The target was a thioredoxin family protein from Nocardioides humi.

Target sequence: MSRGVRSATDRDFADLVLGAATPVLVCFHRGAPAADELDVLARDLPWLTCVRIDMDRWPRTAASYRVTEAPTLVLFQRGAPVLTLAAGQQPTLVRRTVEALAPRP

Starting nanobody (VHH), numbered sequentially along the chain: QVKLQQSGGGLVQPGGSLRLSCAASESPSGFLNSGWYRQAPGNQRELVATIFRSGVTVYADSVKGRFTISRDNAKNTVYLQMNNLEPGDTAVYYCNLQARIYSSATADYWGQGTQVTVSS

Folding the sequences together gives this model.
Amino acid sequence: MSRGVRSATDRDFADLVLGAATPVLVCFHRGAPAADELDVLARDLPWLTCVRIDMDRWPRTAASYRVTEAPTLVLFQRGAPVLTLAAGQQPTLVRRTVEALAPRP
Amino acid sequence: QVKLQQSGGGLVQPGGSLRLSCAASESPSGFLNSGWYRQAPGNQRELVATIFRSGVTVYADSVKGRFTISRDNAKNTVYLQMNNLEPGDTAVYYCNLQARIYSSATADYWGQGTQVTVSS
Repeated sequence: MSRGVRSATDRDFADLVLGAATPVLVCFHRGAPAADELDVLARDLPWLTCVRIDMDRWPRTAASYRVTEAPTLVLFQRGAPVLTLAAGQQPTLVRRTVEALAPRP
Repeated sequence: QVKLQQSGGGLVQPGGSLRLSCAASESPSGFLNSGWYRQAPGNQRELVATIFRSGVTVYADSVKGRFTISRDNAKNTVYLQMNNLEPGDTAVYYCNLQARIYSSATADYWGQGTQVTVSS
């Protein structure tokens, strides 16, 4: 289990994501989180902060970013979204895309 | 209001080439990236290639070395050159433009889709 994946709520999203010193990859999900795909990314890209948030429990954050489908991945840099991907893409493609925008320091 | 108009596509034999075009009615102020997705029957829509505002490109493994994405900023048009086409490339291809909007959300704009069929 990756230590790098945090679960966010409507109350702490700003601190975890908008306040982060690193790029943040957020997975908006419904119900049980998708299996280990985000955990694999957190392990493979240790400079990246990875966060998940349940859209059903915490709908205000999803609404603020106009995320309507689950699962959806959003990459944040310096508090702003820079990429949104529907889940279901091949993990290596997701990784390569994130690395292109958020390279190893 | 950004509108995307696709052109190109069609029926081609294995090993053949096609060039897809996607013209945007305007360049949105919050432009982030533009790219191509494809969807075969029974499959999820998958990302094929992306070009970012910076000019950096990313490709799916299945098309690397065969497909090339490019962008003409003066024409607000993104292109996909598809070479050495294989039957597995058969799909509806959709262009996408992603931009940040006034509320810090992202918005996706999609072209209408064009069929590419690779068949002997």

All structures and binding outcomes here were computed, and none was tested by experiment.

## Mutant 1: V58H and S104I

In the starting binder, the first template, CDR2 Val58 lay against target Arg96 and Thr97, while CDR3 Ser104 grazed target Tyr65 and Pro81. Relative to the template, V58H with S104I was predicted to disfavor complex formation. The mutant could not be placed reliably, so its contacts offered no explanation, although either larger side chain may have crowded the interface.

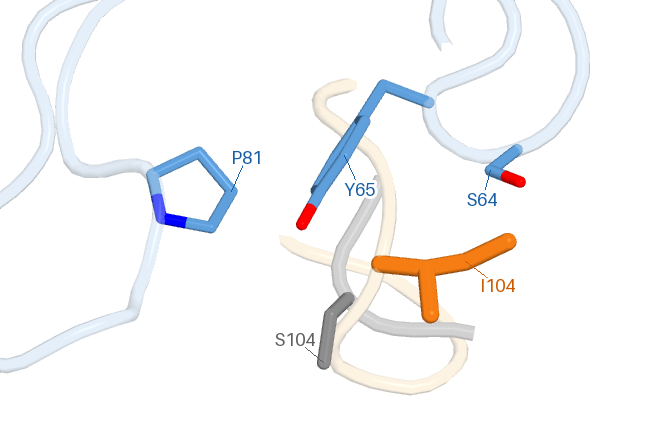
S104I, laid onto the template's pose, near target Ser64, Tyr65 and Pro81, with the old side chain gray, the new one orange and target residues blue. Here and below, any dashes link polar atoms that lie close in one sampled model; the description keeps to bonds found in a majority of the models.

## Mutant 2: R100F and S103Y

In the binder's CDR3, Arg100 hydrogen-bonded to the backbone of target Pro81, and Ser103 brushed target Ser64. With R100F and S103Y, the modelled complex seemed much more loosely bound. No dependable pose emerged. Phenylalanine cannot supply arginine's side-chain hydrogen bond, but the added tyrosine could also have contributed.

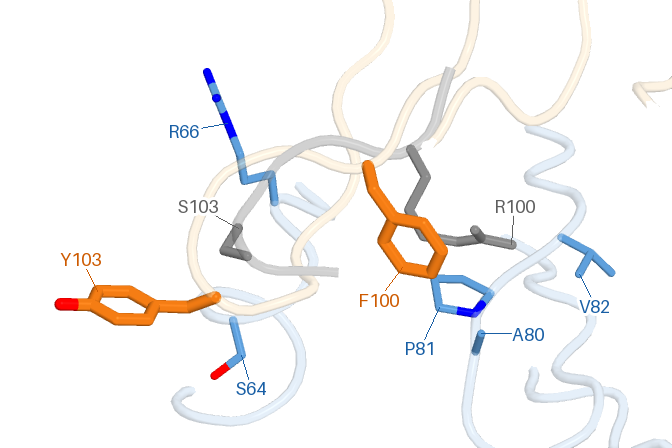
R100F and S103Y near target Ser64, Arg66 and Pro81.

## Mutant 3: L32F and T106E

Binder Leu32, in CDR1, rested on target Val82, while CDR3 Thr106 touched target Pro81 and hydrogen-bonded to target Thr84. Together, L32F and T106E were predicted to hurt binding severely. The binding geometry was uncertain, leaving added bulk and a charge beside nonpolar residues as possible causes.

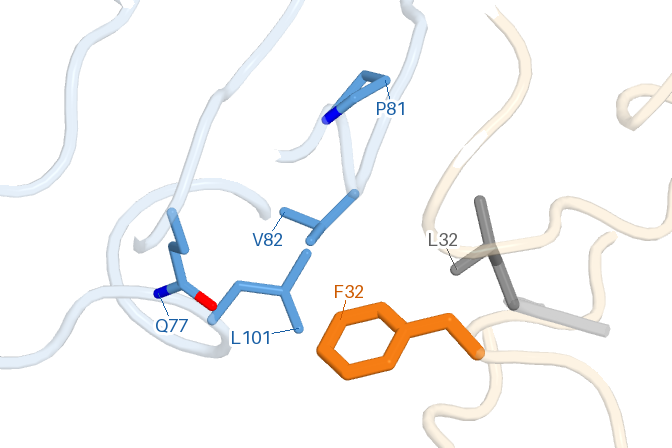
L32F near target Gln77, Pro81, Val82 and Leu101.

## Mutant 4: T106I

T106I exchanged the binder threonine that met target Pro81 and Thr84 for a nonpolar side chain, also branched at the beta carbon. The predicted interaction gained strength over the template, and this mutant became the new template.

Binder Ile106 gave up the hydrogen bond but lay along target Pro81, Val82 and Leu83. Covering this hydrophobic stretch of strand was probably worth more than a polar bond that water could replace. The gain came even though binder Lys64 now sat near the like charge of target Arg96.

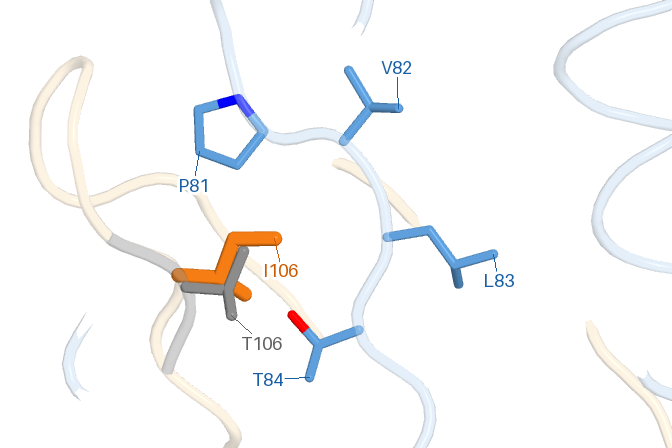
T106I beside target Pro81, Val82, Leu83 and Thr84.

## Mutant 5: F52I and S104G

Binder Phe52, in CDR2, leaned on Thr97, Ala100 and Leu101 of a target helix, and binder Ser104 now rested against target Tyr65. The mutant carrying F52I and S104G was expected to bind much more strongly, and both substitutions were carried forward.

Binder Ile52 retained target Ala100 and Leu101, while Gly104 only skimmed target Tyr65 and Pro81. An aliphatic side chain may have fitted the helix better than a ring, and glycine may have eased the turn of CDR3. Neither substitution was tested alone, so the credit could not be divided.

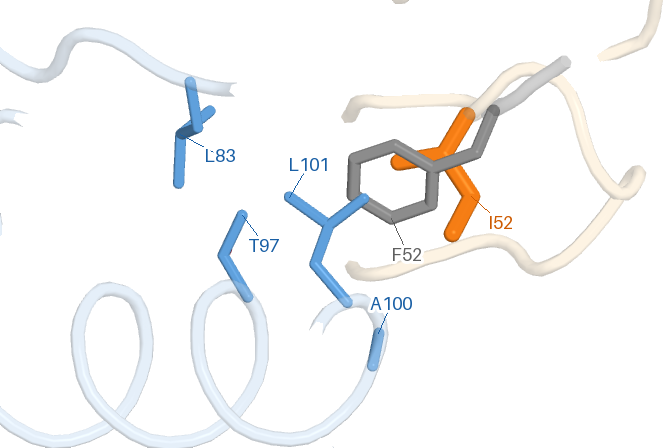
F52I near target Leu83, Thr97, Ala100 and Leu101.

## Mutant 6: I52L and Y102S

Binder Ile52 touched target Ala100 and Leu101. CDR3 Tyr102, originally hydrogen-bonded to target Arg66, by now had no lasting partner on the target. Relative to the template, I52L with Y102S was predicted to favor complex formation, and this mutant became the template.

Binder Leu52 met the same helix residues, and Ser102 made no stable contact, so the contacts did not explain the gain. A better-shaped side chain on the helix or removal of an unengaged aromatic ring might have helped.

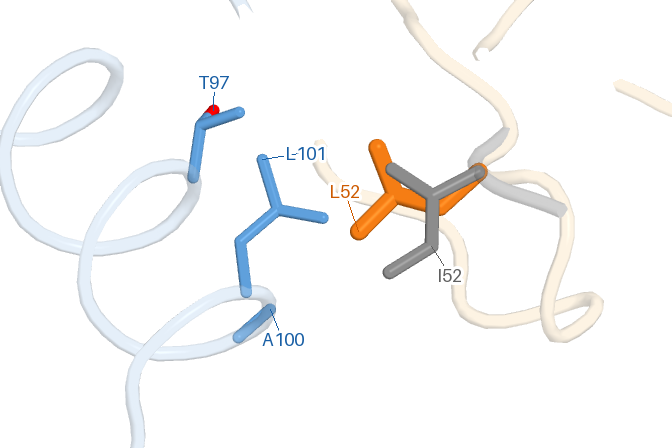
I52L beside target Thr97, Ala100 and Leu101.

## Mutant 7: L32I

L32I moved the branch point of the CDR1 side chain that sat against target Val82. With this substitution, the computed complex seemed far more loosely bound.

Binder Ile32 still reached target Val82, and binder Ile106 added contact with target Thr84. However, backbone hydrogen bonds from framework Arg45 to target Gln89 and from framework Asp61 to target Gln90 disappeared. Branching closer to the main chain may have shifted how the whole nanobody sat.

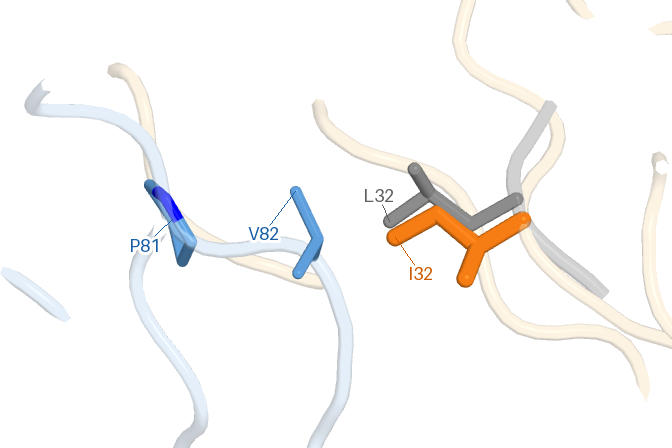
L32I beside target Pro81 and Val82.

## Mutant 8: L32I and Q98N

L32I, opposite target Val82, was paired with Q98N, which shortened a CDR3 side chain hydrogen-bonded to the backbone of target Thr84. The pair was predicted to hurt binding greatly.

Binder Asn98 touched target Thr84 without that bond, and binder Ile32 spread across target Pro81 to Leu83. Binder Asn33 and Tyr37 found new hydrogen bonds to the target backbone, but binder Arg45, Leu52 and Val58 let go of target Gln89, Ala100 and Arg96, respectively. The nanobody appeared to have traded part of its hold on the helix for less useful contacts along the strand.

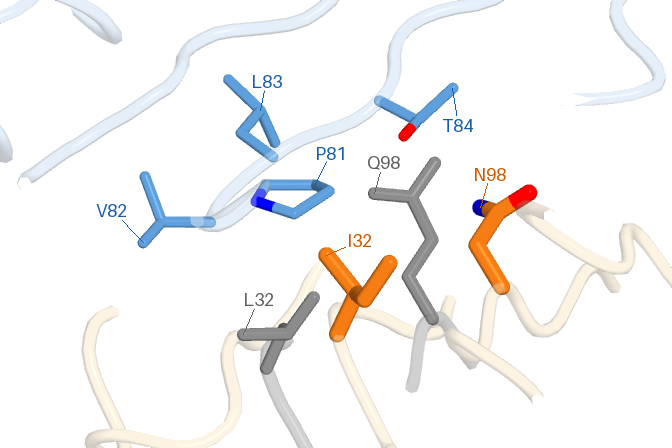
L32I and Q98N along target Pro81 to Thr84.

## Mutant 9: I101A

I101A trimmed the CDR3 side chain that lay against target Arg66. The modelled interaction lost strength against the template. Binder Ala101 made no persistent contact, suggesting that isoleucine's reach mattered, perhaps to cover the aliphatic stem of the arginine.

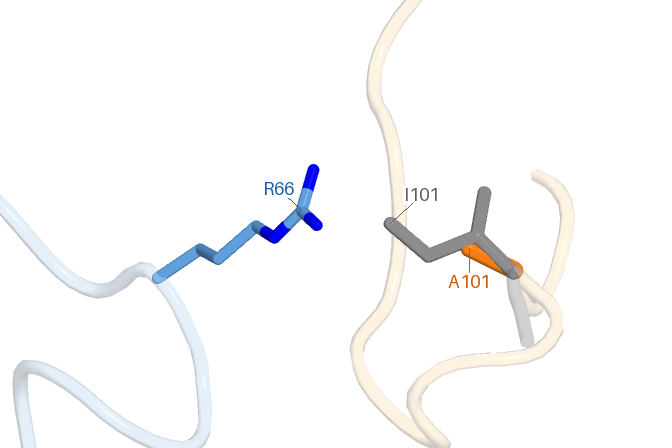
I101A beside target Arg66.

## Mutant 10: L32F and R100S

Binder Leu32 contacted target Val82, while binder Arg100 lay over target Ala80 and bonded to the backbone of target Pro81. The mutant with L32F and R100S was expected to bind less strongly.

Neither new side chain engaged the target consistently. Binder Asn33 gained a hydrogen bond to the backbone of target Val82, and binder Asp61 lost its bond to target Gln90. The new bond apparently could not offset the losses.

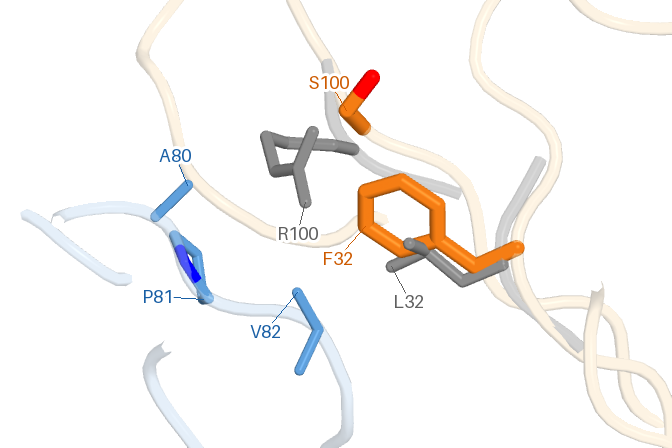
R100S and L32F near target Ala80, Pro81 and Val82.

## Mutant 11: R100L and I106Y

Binder Arg100 and Ile106 together covered the target strand from Ala80 to Leu83. Relative to the template, R100L with I106Y was predicted to strongly disfavor complex formation.

Binder Leu100 found no regular partner, and Tyr106 touched target Pro81 and Thr84 but left Val82 and Leu83. Binder Asn33 bonded to the strand backbone, while binder Asp61 lost target Gln90 and Thr92 and binder Ala105 lost target Arg66. The missing arginine bond, an oversized tyrosine or both could have been responsible.

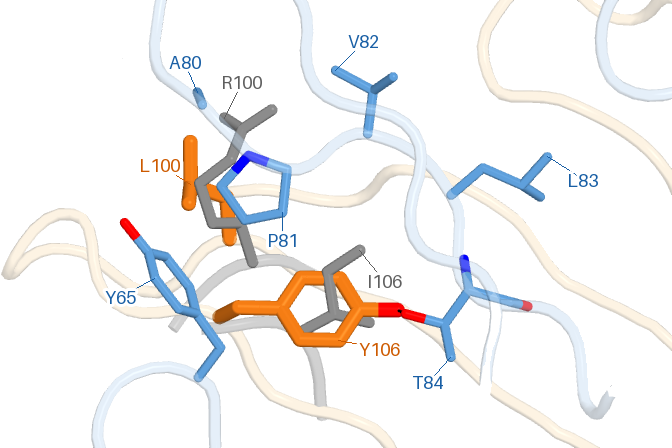
I106Y and R100L near target Tyr65 and Ala80 to Thr84.

## Mutant 12: L32I and L52G

Binder Leu32 met target Val82, and binder Leu52 met target Ala100 and Leu101. With L32I and L52G, the predicted complex seemed much more loosely bound. No trustworthy placement was found. Glycine removed the side chain facing the helix, but L32I alone had already been very damaging, so the cost of L52G remained unknown.

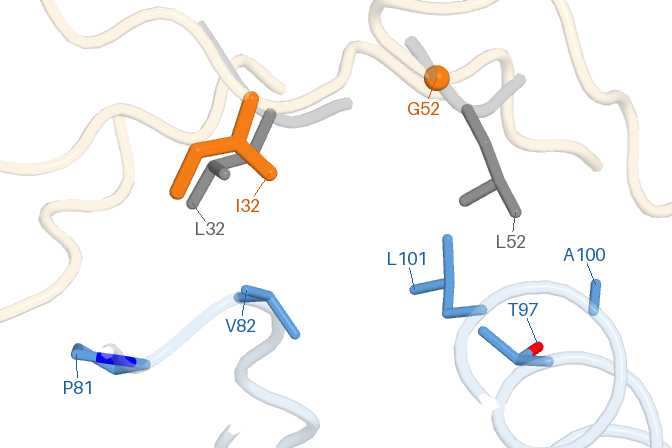
L32I and L52G near target Val82, Ala100 and Leu101.

## Mutant 13: L32F

L32F, this time alone, replaced the binder leucine on target Val82 with an aromatic residue. The substitution was predicted to hurt binding.

Binder Phe32 made only glancing contact with target Pro81 and Val82. Binder Asn33 bonded to the backbone of target Val82, and binder Arg53 reached target Gln77 and Val82, but binder Asp61 lost its bonds to target Gln90 and Thr92. As with isoleucine, a different shape here seemed to disturb distant framework contacts.

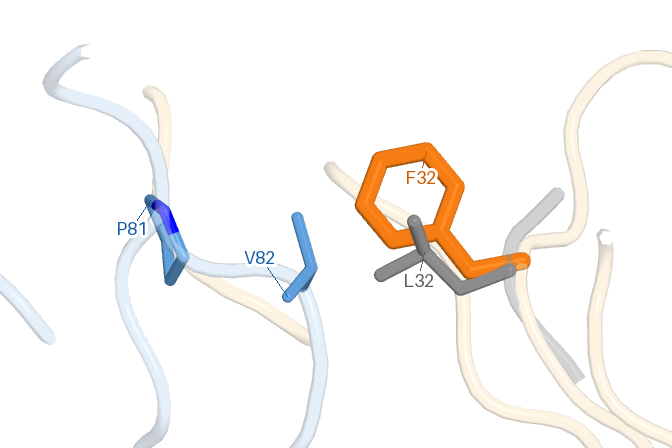
L32F beside target Pro81 and Val82.

## Mutant 14: L32I and R100M

L32I and R100M altered the binder residues that held target Val82 and target Ala80 and Pro81, respectively. The mutant was expected to bind far less strongly.

Binder Ile32 kept target Val82, and binder Met100 touched target Pro81 without a hydrogen bond. Binder Leu52, Val58 and Asp61 lost target Ala100, Arg96 and Gln90, respectively. L32I could have accounted for much of the decline, leaving methionine's share unclear.

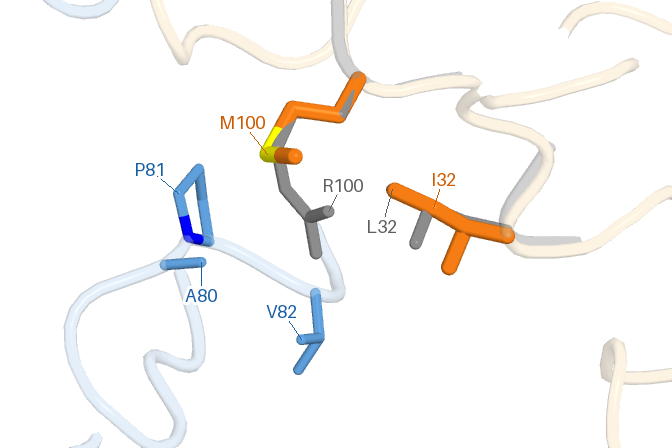
R100M and L32I near target Ala80, Pro81 and Val82.

## Mutant 15: D108F

D108F replaced a CDR3 aspartate that had no sustained contact with the target. The computed interaction lost a great deal of strength against the template.

Binder Phe108 reached target Thr84, and binder Lys64 moved away from target Arg96, but binder Asp61 lost its bonds to target Gln90 and Thr92. The ring may have tilted the framework away, or the aspartate may have supported the shape of CDR3.

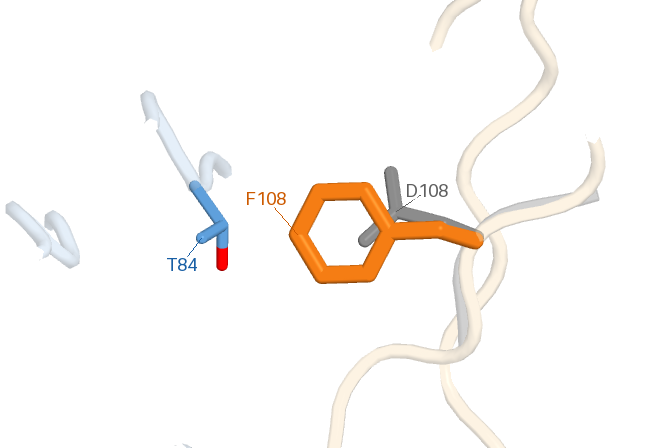
D108F beside target Thr84.

## Mutant 16: R100Y and A105L

Binder Arg100 engaged target Ala80 and Pro81, and CDR3 Ala105 nestled against target Tyr65 and Arg66. Relative to the template, R100Y with A105L was predicted to disfavor complex formation.

Binder Tyr100 preserved the bond to the backbone of target Pro81, Leu105 kept alanine's partners, and binder Asn33 bonded to target Val82. Yet binder Ile101 lost target Arg66, and binder Asp61 lost target Gln90 and Thr92. Extra bulk at either site may have displaced these contacts.

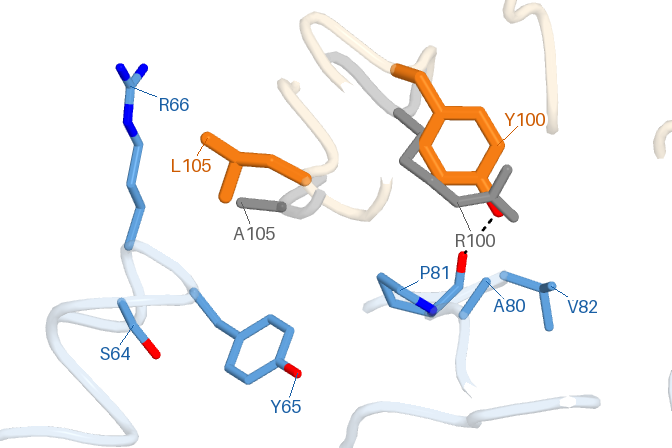
A105L and R100Y near target Tyr65, Arg66, Ala80 and Pro81.

## Mutant 17: G104L and A107S

In the binder's CDR3, Gly104 lightly contacted target Tyr65 and Pro81, and Ala107 just reached target Arg66. With G104L and A107S, the modelled complex seemed more loosely bound.

Binder Leu104 settled on target Tyr65 while binder Ala105 lost it. Binder Ser107 had no stable contact, and binder Asn33 bonded to the backbone of target Val82. Leucine may have displaced its neighbor and restricted the loop, though its effect was not isolated.

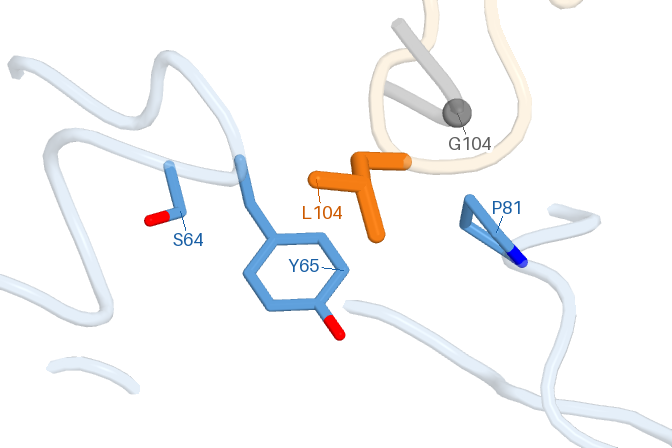
G104L near target Ser64, Tyr65 and Pro81.

## Mutant 18: I106E

I106E put a carboxylate where the binder's isoleucine had covered target Pro81, Val82 and Leu83. The mutant was expected to bind much less strongly. Its pose could not be established, but the cost of stripping water from a charge against a nonpolar strand was a likely reason.

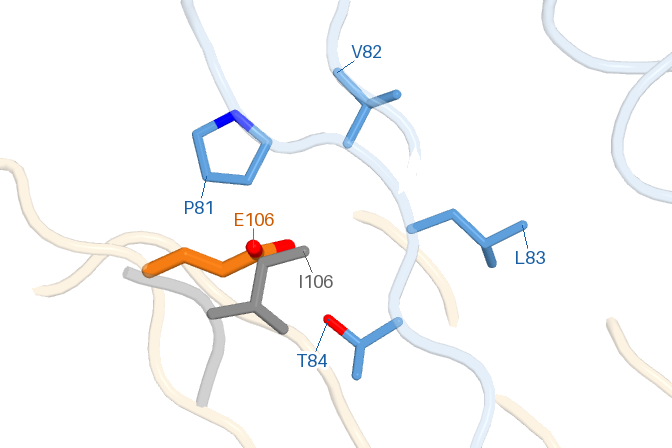
I106E beside target Pro81, Val82, Leu83 and Thr84.

## The resulting design

The best design was mutant 6, which carried F52L, Y102S, S104G and T106I relative to the start. It was predicted to bind far more strongly than the starting nanobody, and its interface was modelled with confidence.

Final sequence: QVKLQQSGGGLVQPGGSLRLSCAASESPSGFLNSGWYRQAPGNQRELVATILRSGVTVYADSVKGRFTISRDNAKNTVYLQMNNLEPGDTAVYYCNLQARISSGAIADYWGQGTQVTVSS

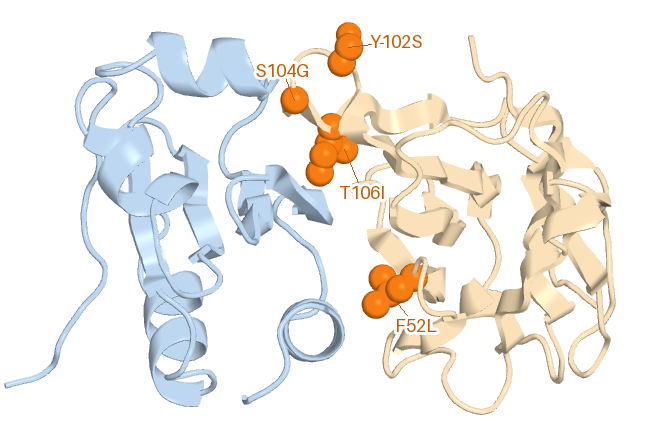
The whole final complex, with the target pale blue, the binder pale orange and side chains that differ from the start as orange spheres.

## What the predictions favored

Along the target strand from Ala80 to Thr84, the predictions favored aliphatic side chains flanked by hydrogen bonds to the backbone. The clearest evidence was at binder position 106, where isoleucine beat threonine and glutamate, and position 32, where leucine beat isoleucine and phenylalanine. Binder Gln98 and Arg100 supplied the hydrogen bonds. Every mutant that replaced either fared worse, although each also carried another substitution.

Against target Ala100 and Leu101, the favored designs had a medium aliphatic residue at binder position 52. Near target Tyr65 and Arg66, the binder benefited from the reach of Ile101, and the best design had small residues at 102, 104 and 105. The preferences at 52, 102, 104 and 105 rested on paired substitutions only.

The rest of the interface ran from binder Arg45 and Leu47 to target Gln89, from binder Leu47 to target Leu93, from binder Val58 to target Arg96, and from binder Asp61 to target Gln90, Thr92 and, through a salt bridge, Arg96. Weaker mutants often lost some of these contacts while gaining others. The predictions therefore favored preserving this largely framework-borne patch, and avoiding negative charge at binder position 106, reshaping at 32, phenylalanine at 108 and, more tentatively, added bulk from 103 to 105.